The starting design was a 74-residue minibinder, modelled with its second and third helices and a nearby loop lying against a helical surface of an ArpU family transcriptional regulator.

Target sequence: MVKTASKVNDFLHNDLKEYLANAGMHKADLSSPQLTPDAVSHSNSNSAEDNIMKIFDYENKCWAVGCAINNCNKINRQILKSSVIKDISDAEQIMNIGYSDRTFYRKKQEALCEFANRIQYWAFKFNTNIEELRVYQSEENCV

Starting binder sequence: DDDDERRRRRRREAKELVKRMKKNGKIKAPGQAEFLLSMLDDDYLDDDDLDDDELDFLEDWLDYMEKAQFGDEQ

The predicted pose of the binder on its target:
Amino acid sequence: MVKTASKVNDFLHNDLKEYLANAGMHKADLSSPQLTPDAVSHSNSNSAEDNIMKIFDYENKCWAVGCAINNCNKINRQILKSSVIKDISDAEQIMNIGYSDRTFYRKKQEALCEFANRIQYWAFKFNTNIEELRVYQSEENCV
Amino acid sequence: DDDDERRRRRRREAKELVKRMKKNGKIKAPGQAEFLLSMLDDDYLDDDDLDDDELDFLEDWLDYMEKAQFGDEQ
């Protein structure tokens, strides 16, 4: 549980931001040398088309994440929304809700684990891939 | 029923948001706007429609995605 929750938290605050940035690229950005890394490579593929497909894949990942959060139960969805979208600190959430620190921390771990349980289904629905966030057997079980 | 009318209005608003995001280039992947619109289709017979909290989240998520390029919080 603790290791799964930590991995999900890192994913939601780091990998998701990468997905959002890449999904937000415009077609004008596709002519940038940064977006055509194989300009000197002997390749048969069109680099602009490859970059467009990568942008689409990042957009699908963003939707998979959003739907996975929305698919969580109401309490867990609210905690994830507050932490990820609103960027509200744990301390501020504790004050707003009136939980003890221990209760909030436990509920936040439950929310992060529920996300890990739901994300693979939504990655499938949006025809994309997201790394497995549940930490199994070798370290800690996710409930 | 007032609850039925409110649900239909919220669904129409969500559809308009999806259409606006497609027009503004925020939904670019082929078929994604159409998939999202089909999820919101009024012809669904089932009451598994998004409730008010889920629609609020969808609106917040769409706004969050739009702001990603201006993420001055990073």

All structures and outcomes here were computed predictions, and none was checked by experiment.

In the binder's loop, K28 formed a salt bridge with target E59, which also hydrogen-bonded to the loop backbone. On the second helix, Q32 hydrogen-bonded to target N60 and F35 leaned on target F126. The third helix laid F57 and W61 across target G66, I69 and I85, while its D53 and D60 paired with target K74 and K81. Both helices touched target W63.

Round 1 introduced A29S/F35Y/Y64F, and the predicted verdict for binding was a large impairment. Binder A29 had rested on target F56, F35 on target F126, and Y64 on target L20 and I85. Each replacement only added or removed a hydroxyl, yet the variant could not be placed reliably. The old contacts did not explain so large a loss.

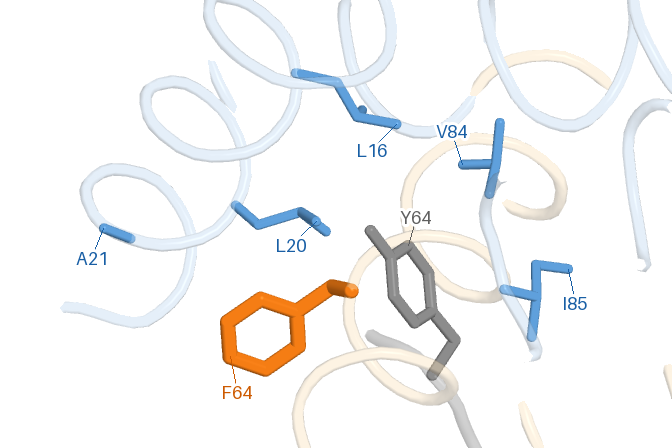
Y64F overlaid on the earlier pose, with the old side chain gray, the new one orange and target L20, V84 and I85 blue. Dashes in these pictures mark polar contacts in a single prediction; the text follows the consensus of the predictions, so the two can differ.

Put simply, K28I/E54L/F57L in round 2 was predicted to make the binder stick less tightly. No dependable pose emerged. Isoleucine could not keep the salt bridge to target E59, and leucine offered less surface than the binder's F57 ring, which had stretched from target G66 to R77. Either might have mattered, as might changing binder E54 beside target N70.

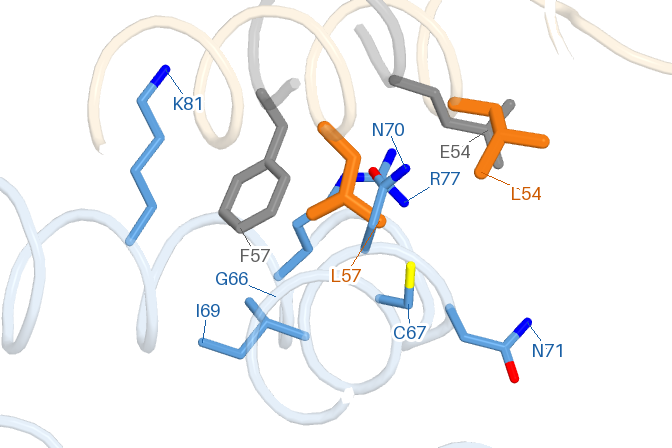
F57L and E54L overlaid on the earlier pose, near target G66, I69, N70 and R77.

Round 3 considered L36W/E54L/D60W. Relative to the running best, still the starting design, predicted affinity was lowered. The variant's position was uncertain, but tryptophan could not replace the charge that binder D60 had offered target K81. A bulky ring in place of binder L36 may also have crowded target W63.

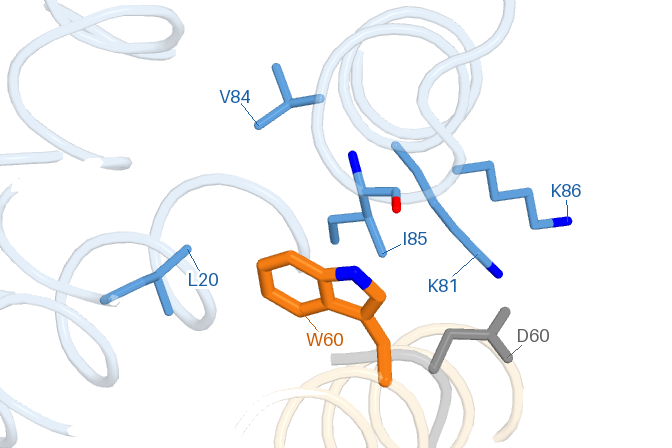
D60W with target K81, V84 and I85.

In round 4, the modelled interaction between the target and the K26N/W61N/Q69I variant suffered badly. Binder W61 had covered a largely nonpolar patch including target W63, V65, I69 and I85, whereas binder K26 only grazed target E59 and binder Q69 touched target G24. Trading the broad ring for a small amide seemed the likeliest cause, though there was no trustworthy pose to inspect.

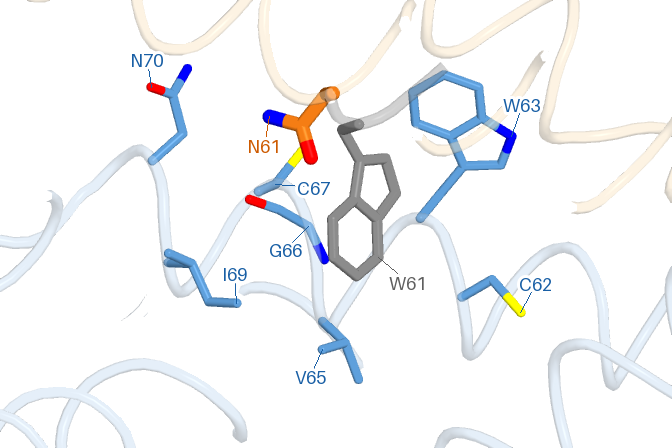
W61N superimposed on the earlier pose, among target W63, V65, G66 and I69.

With I27Y/E54T/Q69L in round 5, the computed verdict for binding was impairment. The original side chains had touched target W63, N70 and G24, respectively. The variant found no clear placement, and those modest contacts did not reveal which replacement was costly.

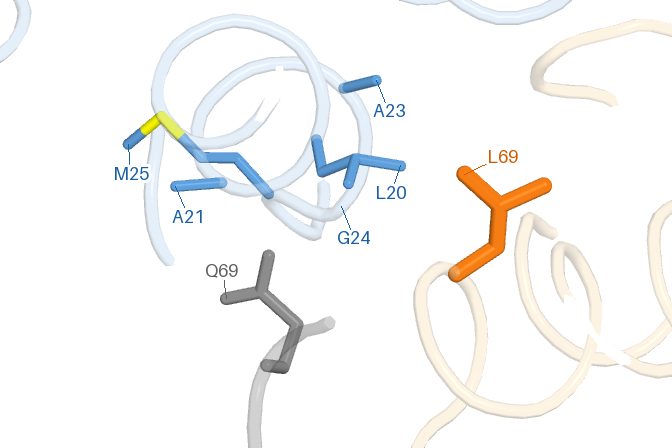
Q69L laid onto the earlier pose, beside target L20, A23 and G24.

Round 6 brought F57I/L62Y/E73T, which was predicted to make the binder hold on far less tightly. Binder E73 had no lasting target contact, so suspicion fell on the other sites. Branched isoleucine may have fitted poorly where the F57 ring lay over target G66 and I69, and tyrosine may have been too large against target W63. Without a reliable pose, both remained guesses.

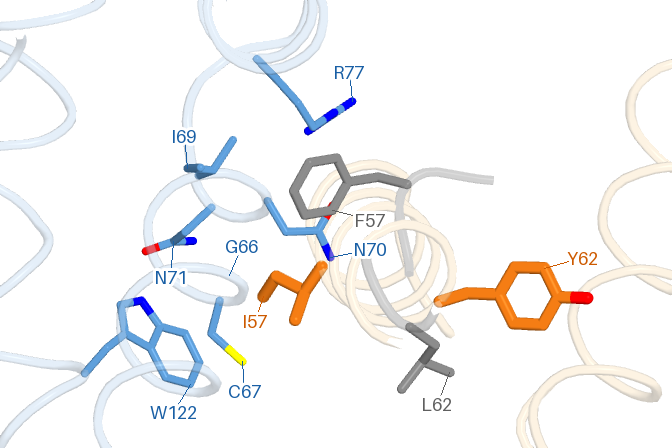
F57I and L62Y overlaid on the earlier pose, with target G66, C67, I69 and N70.

Round 7 took up G31I/Q32V/F35Y. Against the running best, predicted affinity was raised greatly. Where binder G31 had made no stable contact, isoleucine reached target F126 and N127. Binder V32 gave up the hydrogen bond to target N60 but nestled against target E59, W63 and F126. Binder Y35 kept target F126 and added C67, W122 and K125. Elsewhere, binder K28 gained target I55 and binder I27 left target W63.

Broader nonpolar coverage of the target's aromatic rings probably outweighed the lost hydrogen bond, although no replacement could be credited alone. All three were carried forward as the running best.

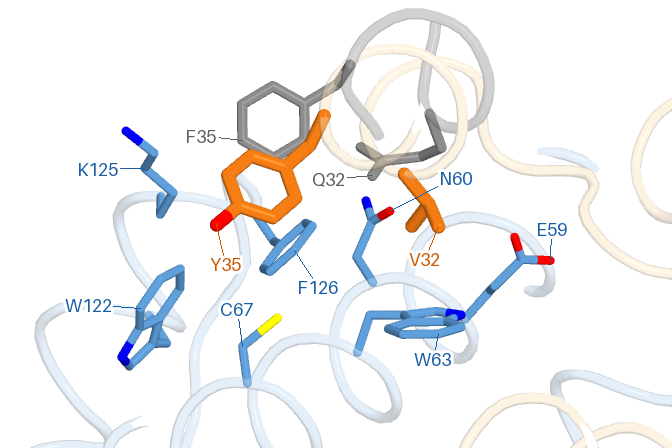
Q32V and F35Y with target E59, W63, C67, W122 and F126.

In round 8, the computed interaction of the A29L/Y35L/E54Q variant with the target suffered severely. Its binding geometry was unresolved. Leucine probably could not match the reach of binder Y35 across target W122 and F126, and enlarging binder A29 may have disturbed its backbone hydrogen bond to target E59.

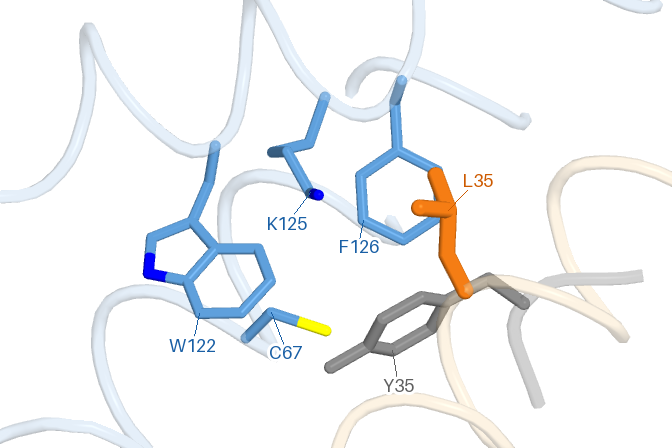
Y35L beside target C67, W122, K125 and F126.

When D1S/A29S/Y64F was introduced in round 9, the predicted verdict was improvement. Binder S29 kept alanine's contacts and added a hydrogen bond to target N60, a plausible source of the gain. Binder F64 sat on target L20 and I85 as tyrosine had, binder W61 picked up target I69, and the binder's first residue still had no steady partner.

This variant became the running best. It contained every replacement from round 1, which suggested that their effect depended on the surrounding sequence, perhaps on binder I31 and V32.

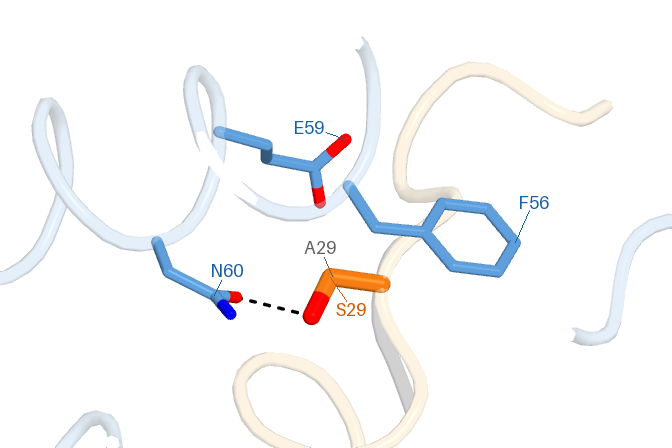
A29S with target F56, E59 and N60.

In short, I27L/K28V/M39I in round 10 left the binder sticking much less tightly in the prediction. Binder V28 only brushed target F56 and E59, losing the salt bridge and the hydrogen bonds to target E59 and A23. Binder L27 found target K27, L30 and F56, while binder position 39 still made no regular contact. Other contacts shifted too: binder E54 paired with target R77, but binder L58 left target W63. The gains apparently could not repay the loss of the lysine's polar network.

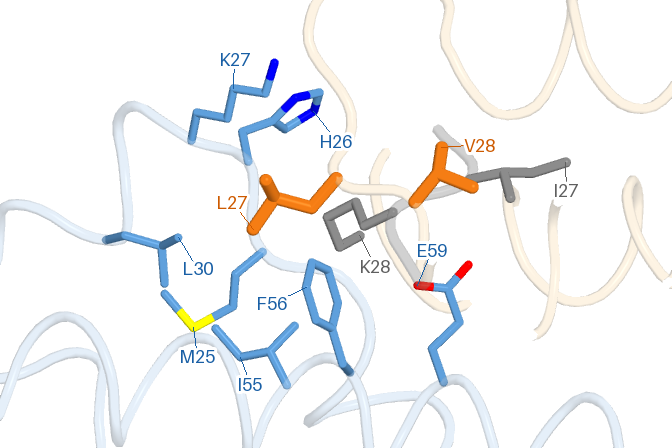
K28V and I27L near target K27, L30, F56 and E59.

Next came S29I/P30Y/L58F in round 11. Relative to the running best, expected affinity was sharply lowered. Isoleucine removed the binder's S29 hydroxyl beside target N60, tyrosine replaced a rigid proline on target F56, and phenylalanine added bulk by target W63. Crowding was a reasonable inference, but the complex was too uncertain to confirm it.

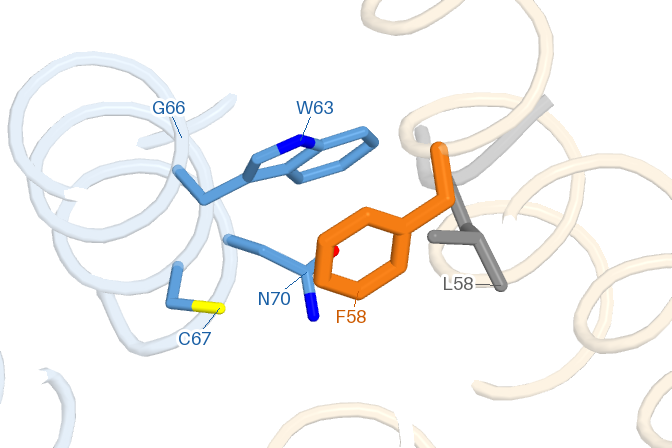
L58F with target W63, G66, C67 and N70.

In round 12, the predicted interaction between the target and the E13R/K28A/Y35F variant suffered. Binder A28 kept the backbone hydrogen bond to target E59 but lost the salt bridge, along with its links to target A23 and I55. Binder F35 held target C67, W122 and F126 but no longer reached K125, and binder position 13 stayed out of the interface. The missing charge, the missing hydroxyl or both could have been responsible.

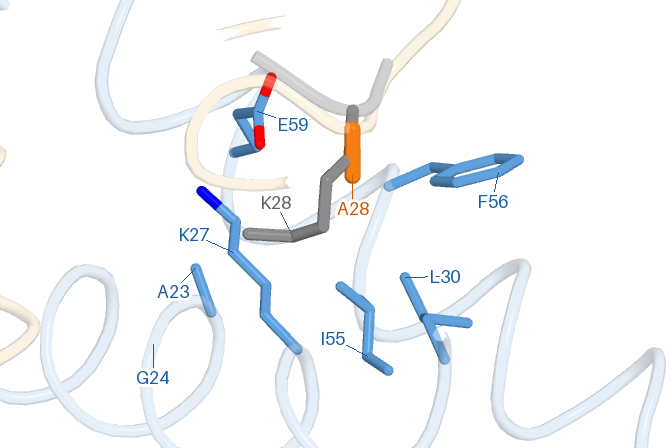
K28A with target A23, I55, F56 and E59.

For V32H/L58S/A68L in round 13, the modelled verdict was a heavy impairment of binding. No pose could be trusted. Histidine may have been too large or polar for the niche of binder V32 between target W63 and F126. Serine also withdrew nonpolar surface from target W63, and leucine needed more room than alanine beside target L20.

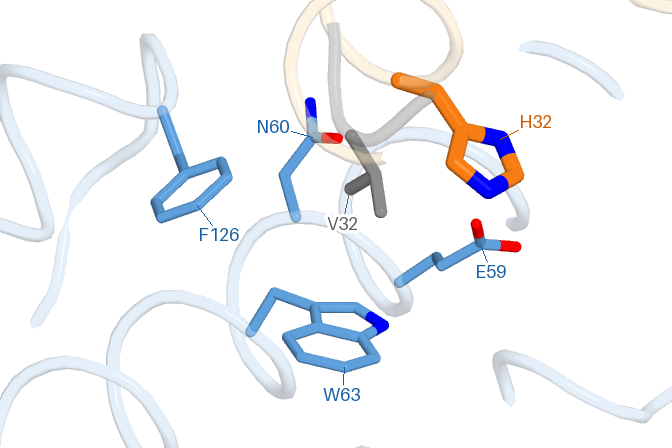
V32H superimposed on the earlier pose, among target E59, N60, W63 and F126.

Put plainly, F57W/F64I/A68P in round 14 was expected to loosen the binder's grip greatly. Binder W57 shifted toward target W63 and C67 and hydrogen-bonded to the backbone of target G66, but abandoned target I69, R77, K81 and I85. Binder I64 retained target L20 and I85. Binder P68 lost target L20 and, lacking a backbone NH, may have distorted the third helix.

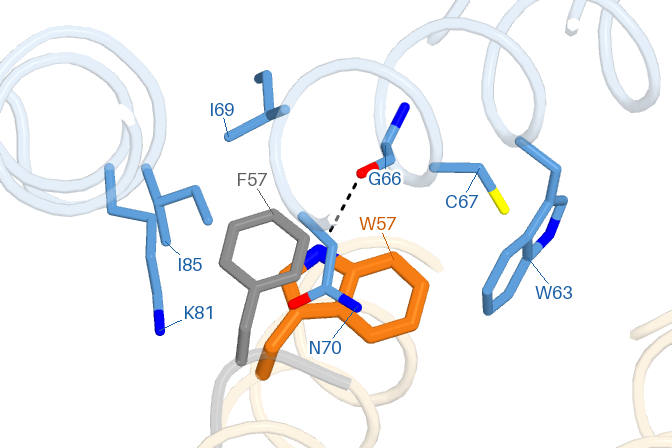
F57W with target W63, G66, C67, I69 and I85.

Round 15 considered S29V/W61E/L62A. Compared with the running best, computed affinity fell steeply, and the variant had no convincing placement. As in round 4, a polar residue replaced binder W61, this time bringing a charge to a site lined by target V65, I69, V84 and I85. That was probably costly, though the binder also lost a hydroxyl near target N60 and a leucine against target W63.

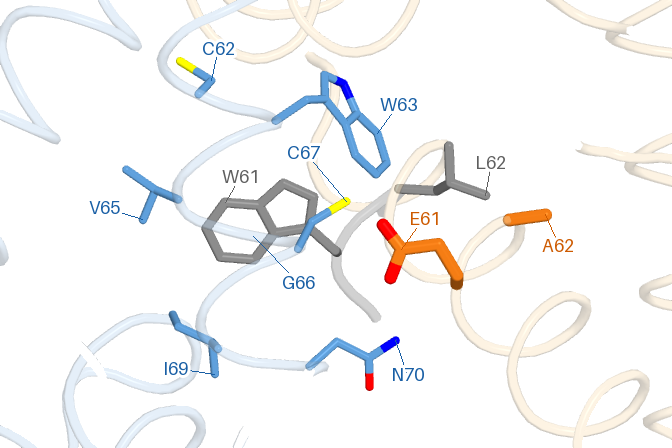
W61E and L62A laid onto the earlier pose, near target W63, V65, G66 and I69.

In round 16, the modelled interaction of the L58A/D60E/F64L variant with the target suffered greatly. Binder E60 preserved the salt bridge to target K81, though not the close packing. Binder A58 scarcely reached target W63, and binder L64 kept target L20 but lost I85. Thinner nonpolar contact along the third helix seemed the best explanation.

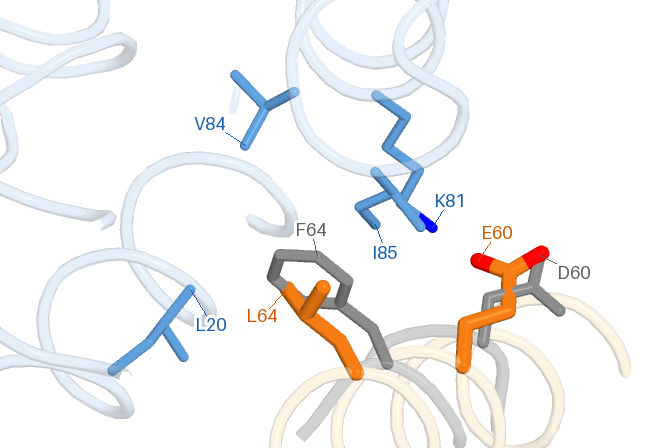
D60E and F64L with target L20, K81, V84 and I85.

The best design overall was the one from round 9, carrying D1S/A29S/G31I/Q32V/F35Y/Y64F. Its interface was modelled with confidence, and it was predicted to bind far better than the start.

Final binder sequence: SDDDERRRRRRREAKELVKRMKKNGKIKSPIVAEYLLSMLDDDYLDDDDLDDDELDFLEDWLDFMEKAQFGDEQ

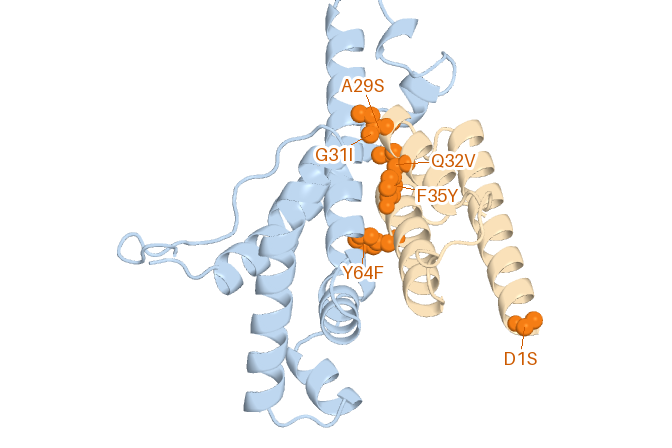
The final complex, with the target pale blue, the binder pale orange and side chains that differ from the start as orange spheres.

Because replacements always came in groups, the preferences at single positions remained inferences. In the binder's loop, the predictions favored polar anchors: a long, positive K28 for target E59 and a small hydrogen-bonding S29 for target N60. On the second helix, they favored branched, nonpolar I31 and V32 with aromatic Y35, together covering target F126 and its neighbors. On the third, they favored aromatic F57, W61 and F64 over the target's L20, I69 and I85 surface, leucines at 58 and 62 against target W63, and acidic D53 and D60 opposite target K74 and K81. They disfavored combinations that removed the binder's K28 charge, put bulky nonpolar residues at 29, made 61 polar, resized 57 or 58, dropped the ring at 35 or 64, or placed proline in the third helix.